Biochemist: The target is a serine/threonine protein phosphatase from Thermanaerovibrio velox, possibly just one domain of it.

Target sequence: MRCGGSQIVGARRYQEDAFGYGEGPNLYGAVADGMGGMLMGAEASRIAVEAAMGALRGGGTPLQAVMRAQEDVQSWARGLGILGLTGTTLSVAAVDLSCGLLDWASVGDSRIYLFRRGGSMELLSRDHTVAEAVRASGGDPASLGAEGDLITSFIGIEELAEISIPEEPVRLEKGDVVLLVSDGVHRVLSPAEMAALMDREDPASALMWAVSSKGIKRQDNATAVVLAI

Starting minibinder: GEEEVVEEAIDAMARAAGGDNEAFKEALRKIPIGNLKQVAIIAARQQFGDADELHRTRRENPDLSDAELLQKLLDVFLRLLEEREQ

The two are predicted to dock like this:
Amino acid sequence: MRCGGSQIVGARRYQEDAFGYGEGPNLYGAVADGMGGMLMGAEASRIAVEAAMGALRGGGTPLQAVMRAQEDVQSWARGLGILGLTGTTLSVAAVDLSCGLLDWASVGDSRIYLFRRGGSMELLSRDHTVAEAVRASGGDPASLGAEGDLITSFIGIEELAEISIPEEPVRLEKGDVVLLVSDGVHRVLSPAEMAALMDREDPASALMWAVSSKGIKRQDNATAVVLAI
Amino acid sequence: GEEEVVEEAIDAMARAAGGDNEAFKEALRKIPIGNLKQVAIIAARQQFGDADELHRTRRENPDLSDAELLQKLLDVFLRLLEEREQ
Repeated sequence: MRCGGSQIVGARRYQEDAFGYGEGPNLYGAVADGMGGMLMGAEASRIAVEAAMGALRGGGTPLQAVMRAQEDVQSWARGLGILGLTGTTLSVAAVDLSCGLLDWASVGDSRIYLFRRGGSMELLSRDHTVAEAVRASGGDPASLGAEGDLITSFIGIEELAEISIPEEPVRLEKGDVVLLVSDGVHRVLSPAEMAALMDREDPASALMWAVSSKGIKRQDNATAVVLAI
Repeated sequence: GEEEVVEEAIDAMARAAGGDNEAFKEALRKIPIGNLKQVAIIAARQQFGDADELHRTRRENPDLSDAELLQKLLDVFLRLLEEREQ
């Protein structure tokens, strides 16, 4: 299976994550983690994923998909008078199967990982959180508690000033896996635990079972999309 | 002015998070004020759960400048902090 996705609601009342994936001349994937309360976060994440997947299927890049999602979420929020009160993370990846190149873009604290056939693992995206801002400025993010998780950029924000994109081209080889996850996965499973599941028949579902098996009392929404080369 | 409101909001968010982490404050100082008001709403949810009063404050004051809105959000945030600390 070249692509798949799965999610669980966890201990929340509502699912405010969204995801999409597709197969064509390319592989495409998107994960969004909505925020806003009163189901506004669920609508923001859904709109962002629909905009991103539409852009990708139309031949756009992951960066263009992020920008389309920003436009659509802002337009929707403005129409309801809630601009600035809702938003979503968005992580987007596209693999050009003809040349084996991965492109991606990420806003917020959902993540994009690359697992190589040889066993190495790499976090490709940069979180937009206070902890990451502290680390980037030379500070020690371990000095922060839960406040380090405060998100500092998201789709729907007034000025989308931070977008995580590749610094250089990423070439994939057969057996590599690109994983997109919301924080309900990556705050619960280590990279090693995630890597151990990438060779399963349905890695996205296996990740959901692994998250559930941790028995976290206040388990967040958790979502994964897998693009297997 | 605007700089004072921004600093008070950052101090309030740091106080909610446990008090005196200068690295936390410095990270927030780099955020444009237009974005900071939105980040403050997210922070309030993390600290207090329900942010209905903050949503209502935004909806009821559509014409405020960024600094004016941030000041109103700060007032709400400080009230919630006082209630939690009792």

Structural biologist: All structures and binding effects here are computed, and none has been tested experimentally.

Biochemist: What does K37L/V39L do in the binder's third helix?

Structural biologist: It is predicted to weaken binding. Leu37 gives up the lysine's salt bridge to target Glu158, while residue 39 moves from target Leu150 to Thr152 and Phe154. Either swap could be responsible.

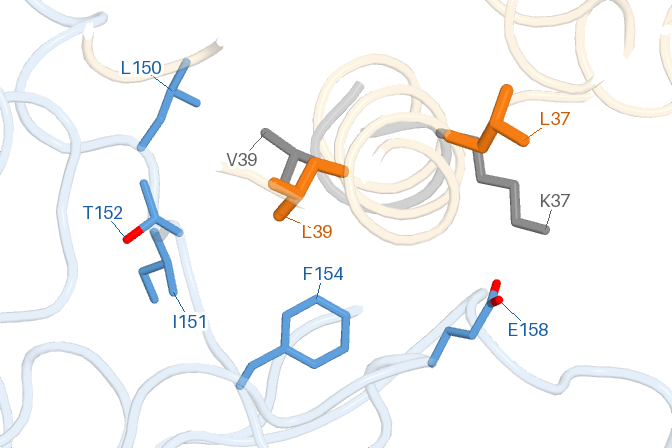
K37L/V39L with target Leu150, Thr152, Phe154 and Glu158, showing old side chains in gray, new ones in orange and target residues in blue. In every panel, a dashed line is a polar contact in that particular model; some don't hold up in repeat predictions, and the text doesn't count them.

Biochemist: And L28V/R59M, in helices two and four?

Structural biologist: Computed binding goes down. Met59 settles against target Ile82 and Leu85, but the shorter Val28 no longer grazes Leu150, and binder Ile31 leaves target Thr152. Those losses may outweigh the gain.

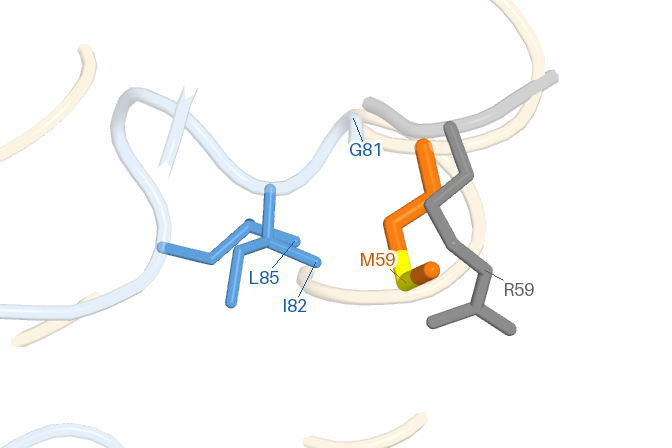
R59M with target Gly81, Ile82 and Leu85.

Biochemist: How about A27D/I42D, in helices two and three?

Structural biologist: It is far inferior by the score, and no reliable bound arrangement emerges. Ala27 lay near target Val130, Ala133 and Val134, and Ile42 rested on Met35, Leu150 and Phe154. Burying charges against such greasy surfaces is probably costly.

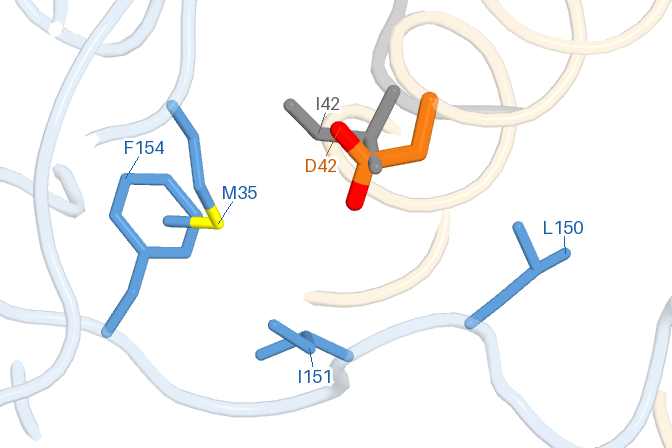
I42D with target Met35, Leu150 and Phe154.

Biochemist: What of H55R/P62R, in helix four and the following loop?

Structural biologist: The pair is predicted to strengthen binding and becomes the running best. Residue 55 keeps target Leu85 and exchanges Met40 for a hydrogen bond to the Gly36 backbone, while Arg62 just reaches Gly81. Binder Arg58 also gains a salt bridge to target Glu158. Long hydrogen-bond donors may suit these target loops.

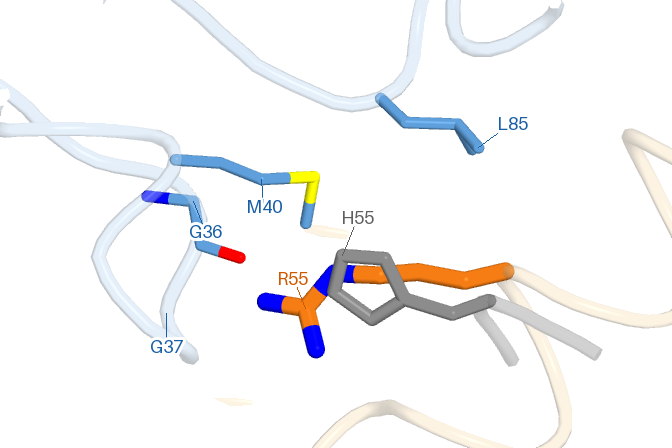
H55R with target Gly36, Met40 and Leu85.

Biochemist: What happens with A27K alone?

Structural biologist: Computed binding drops sharply. The lysine reaches target Ala133 and Thr152 and pairs with Glu162, but binder Asn21 loses its bond to the target's Ser143 backbone, and the Arg58 salt bridge disappears. Considering the aspartate too, I suspect this spot prefers something small and uncharged.

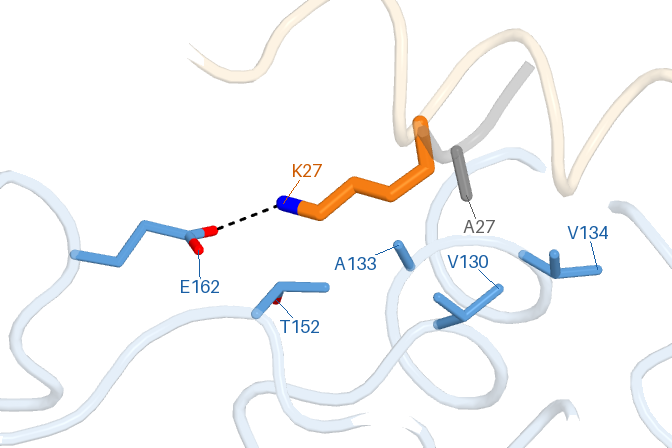
A27K with target Ala133, Thr152 and Glu162.

Biochemist: And F24W, in helix two?

Structural biologist: It is predicted to weaken binding greatly. Like phenylalanine, tryptophan lies against target Val130, Leu144, Glu147 and Leu150, and it adds a hydrogen bond to the Glu147 backbone. The contacts don't explain the loss, though the larger ring may fit poorly.

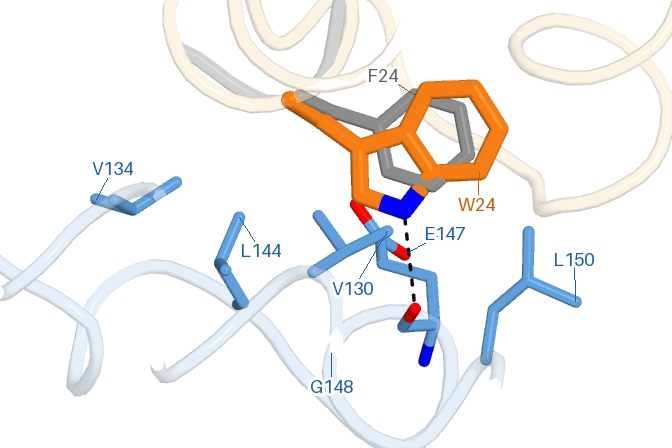
F24W with target Val130, Leu144, Glu147 and Leu150.

Biochemist: Where does R45Y/R55K, in helices three and four, leave us?

Structural biologist: Computed binding goes up, so both swaps join the running best. Arg45 was only brushing target Gly37, whereas Tyr45 lies on Gly36 and Gly37, plausibly because glycines leave backbone exposed to a flat ring. Lys55 bonds to the backbone of Gly37 instead of Gly36, keeps Leu85 and adds Leu39. Either swap could account for the gain, which comes despite losing the Arg58 salt bridge.

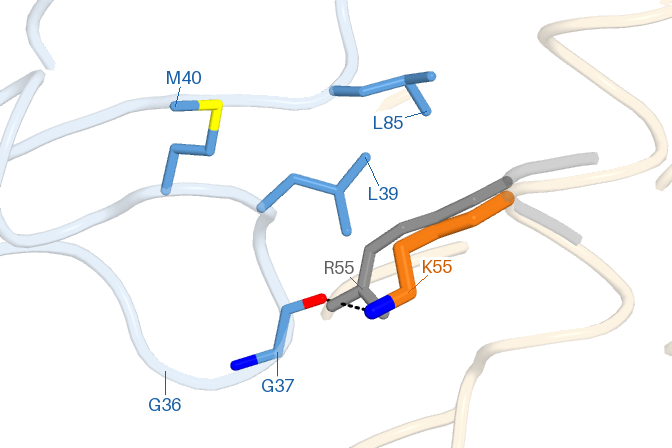
R55K with target Gly36, Gly37, Leu39 and Leu85.

Biochemist: How does F24I/Q38E fare, across helices two and three?

Structural biologist: By the score, it is much inferior. Ile24 retains only target Leu144. Glu38 loses the glutamine's contact with target Phe154 and its bond to the Gly156 backbone, and puts a negative charge beside Glu158. Poorer packing and repulsion could both contribute.

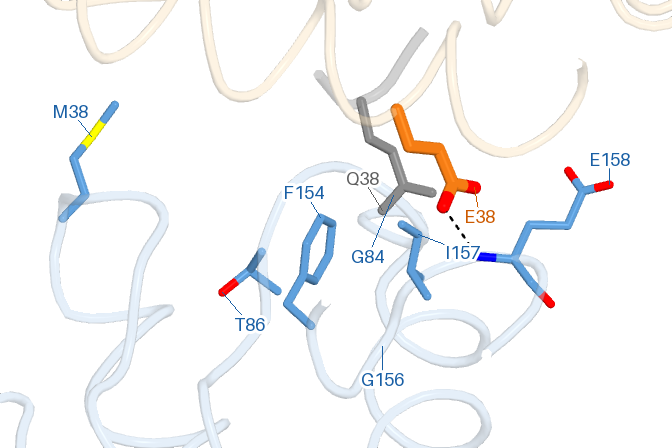
Q38E with target Phe154, Gly156 and Glu158.

Biochemist: What about K55L/R62E?

Structural biologist: That step is predicted to weaken binding. Leu55 keeps target Leu85 but loses Leu39, and its side chain cannot hydrogen-bond to Gly37. Glu62 skims Gly81 as the arginine did. The missing bond is a plausible cause, although the charge reversal could matter too.

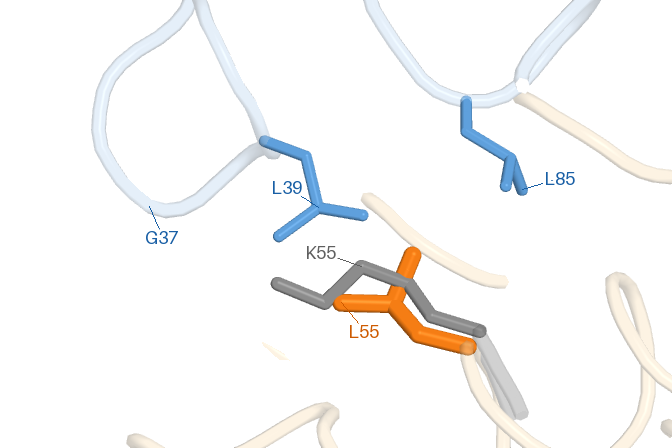
K55L with target Gly37, Leu39 and Leu85.

Biochemist: And A17S/Q46H, in helices one and three?

Structural biologist: Computed binding falls steeply. Ser17 still meets target Glu147, but His46 loses the glutamine's light contacts with Ala146, Glu147, Asp149 and Leu150. The binder shifts, and its Phe24 leaves target Leu150, so the harm may be indirect.

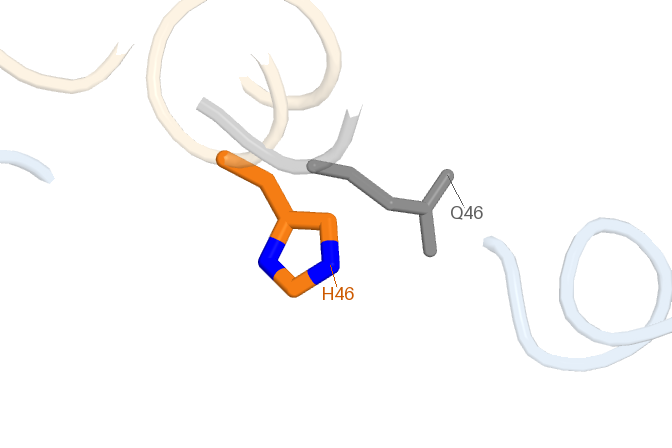
Q46H with the old binder overlaid on the new pose and no target residue near enough to draw.

Biochemist: What comes of F24L/K37R?

Structural biologist: It is far inferior by the score. Leu24 holds target Val130 and Leu144 but lets go of Glu147 and Leu150. Arg37 loses the Glu158 salt bridge despite keeping the charge. The binder also repositions, shedding several backbone hydrogen bonds, so shape seems to matter even in conservative swaps.

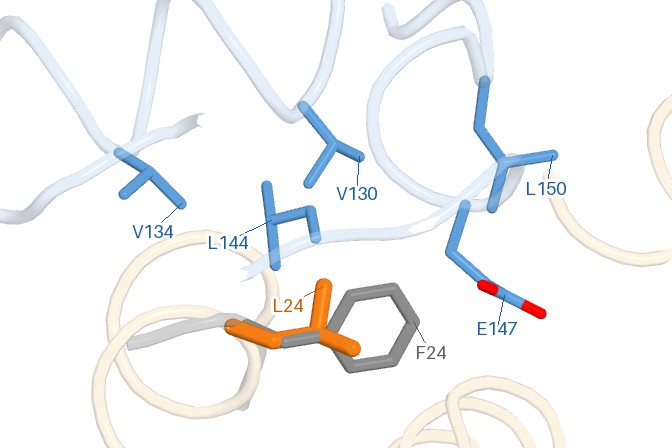
F24L with target Val130, Leu144, Glu147 and Leu150.

Biochemist: And R58Y alone, in helix four?

Structural biologist: It is predicted to strengthen binding and is carried forward. Tyrosine covers target Gly84 and Leu85 as arginine did, while binder Gln38 and Arg62 gain bonds to the target backbone at Gly84 and Leu83, respectively. Binder Asn35 loses one to target Glu158. The ring may seat this loop better for its neighbors.

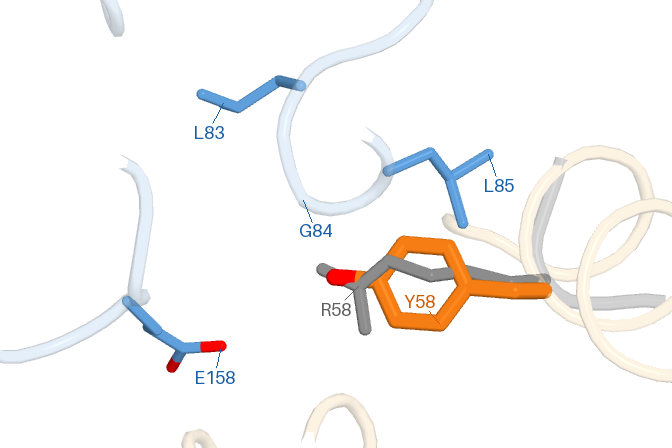
R58Y with target Leu83, Gly84 and Leu85.

Biochemist: What does K37Y/I41F do in helix three?

Structural biologist: Computed binding goes down a long way. Tyr37 reduces the salt bridge with target Glu158 to a hydrogen bond. Phe41 presses on target Met38 and Leu85, where isoleucine only grazed Leu85. Lost charge pairing or crowding might be responsible.

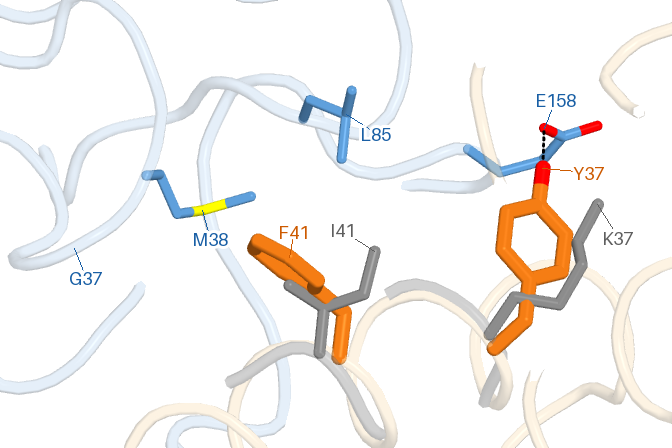
K37Y/I41F with target Met38, Leu85 and Glu158.

Biochemist: How about F24I/I42Y?

Structural biologist: This step is inferior by the score. Ile24 loses target Leu150, and Tyr42 keeps Met35 and Leu150 but trades Met38 and Phe154 for Ile151. Binder Asn21 also loses its bonds to target Ser143. Both hydrophobic patches probably fit less well.

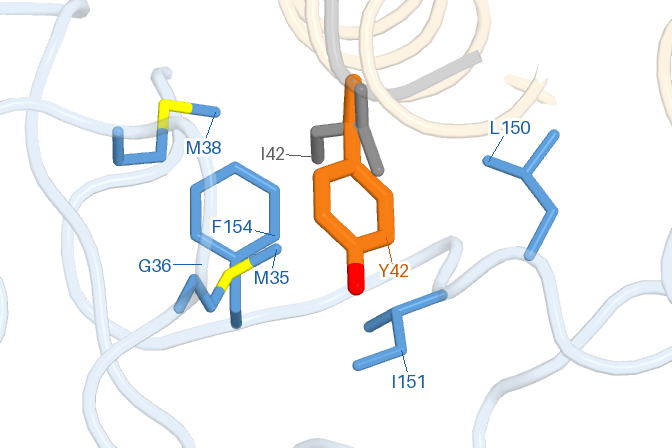
I42Y with target Met35, Met38, Leu150, Ile151 and Phe154.

Biochemist: And L28F/Y58R?

Structural biologist: It is predicted to weaken binding substantially. Phe28 leans on target Val130, and Arg58 keeps Leu85 while bonding to the Leu83 and Gly84 backbone. But the binder moves, separating its Phe24 from target Leu150 and undoing the bond from its Gln38 to Gly84. The reversal removes an earlier gain, and the added bulk at 28 may compound that.

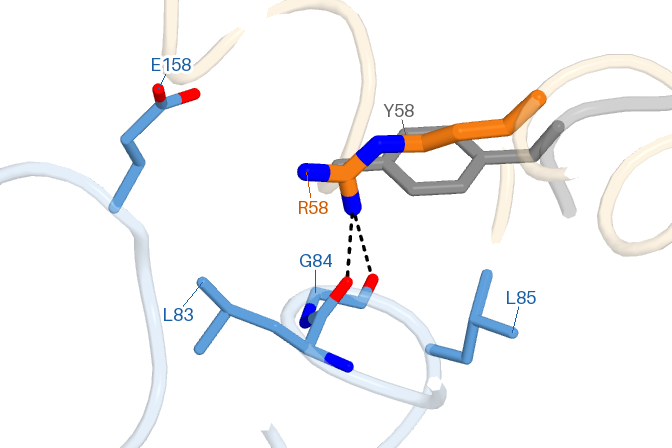
Y58R with target Leu83, Gly84 and Leu85.

Biochemist: Which design comes out best overall?

Structural biologist: The one carrying R45Y/H55K/R58Y/P62R. It is far superior to the start by the score, with a confidently predicted interface.

Final sequence: GEEEVVEEAIDAMARAAGGDNEAFKEALRKIPIGNLKQVAIIAAYQQFGDADELKRTYRENRDLSDAELLQKLLDVFLRLLEEREQ

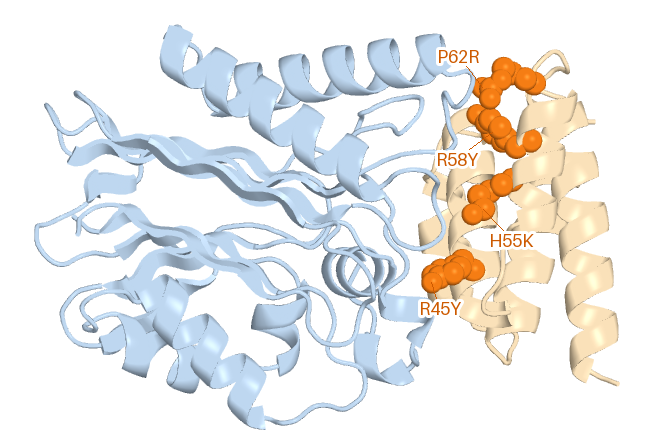
The whole final complex, with the target in pale blue, the binder in pale orange and side chains that differ from the start as orange spheres.

Biochemist: So what does this target want from a binder?

Structural biologist: The predictions favor hydrophobic anchors of the right size: Phe24 against target Val130, Leu144 and Leu150, and Ile42 against Met35, Leu150 and Phe154. They favor tyrosines at binder positions 45 and 58, over the target's Gly36–Gly37 and Gly84–Leu85 loops. Around these, the binder's Asn21, Gln38, Lys55 and Arg62 donate hydrogen bonds to target backbone, and its Lys37 pairs with target Glu158.

They disfavor replacing Phe24, putting charge at 27 or 42, placing an acid at 38 and adding bulk at 28 or 41. Only A27K, F24W and R58Y were isolated, so the other preferences are less certain. Extra contacts alone are a poor guide, since several designs gained them while computed binding fell.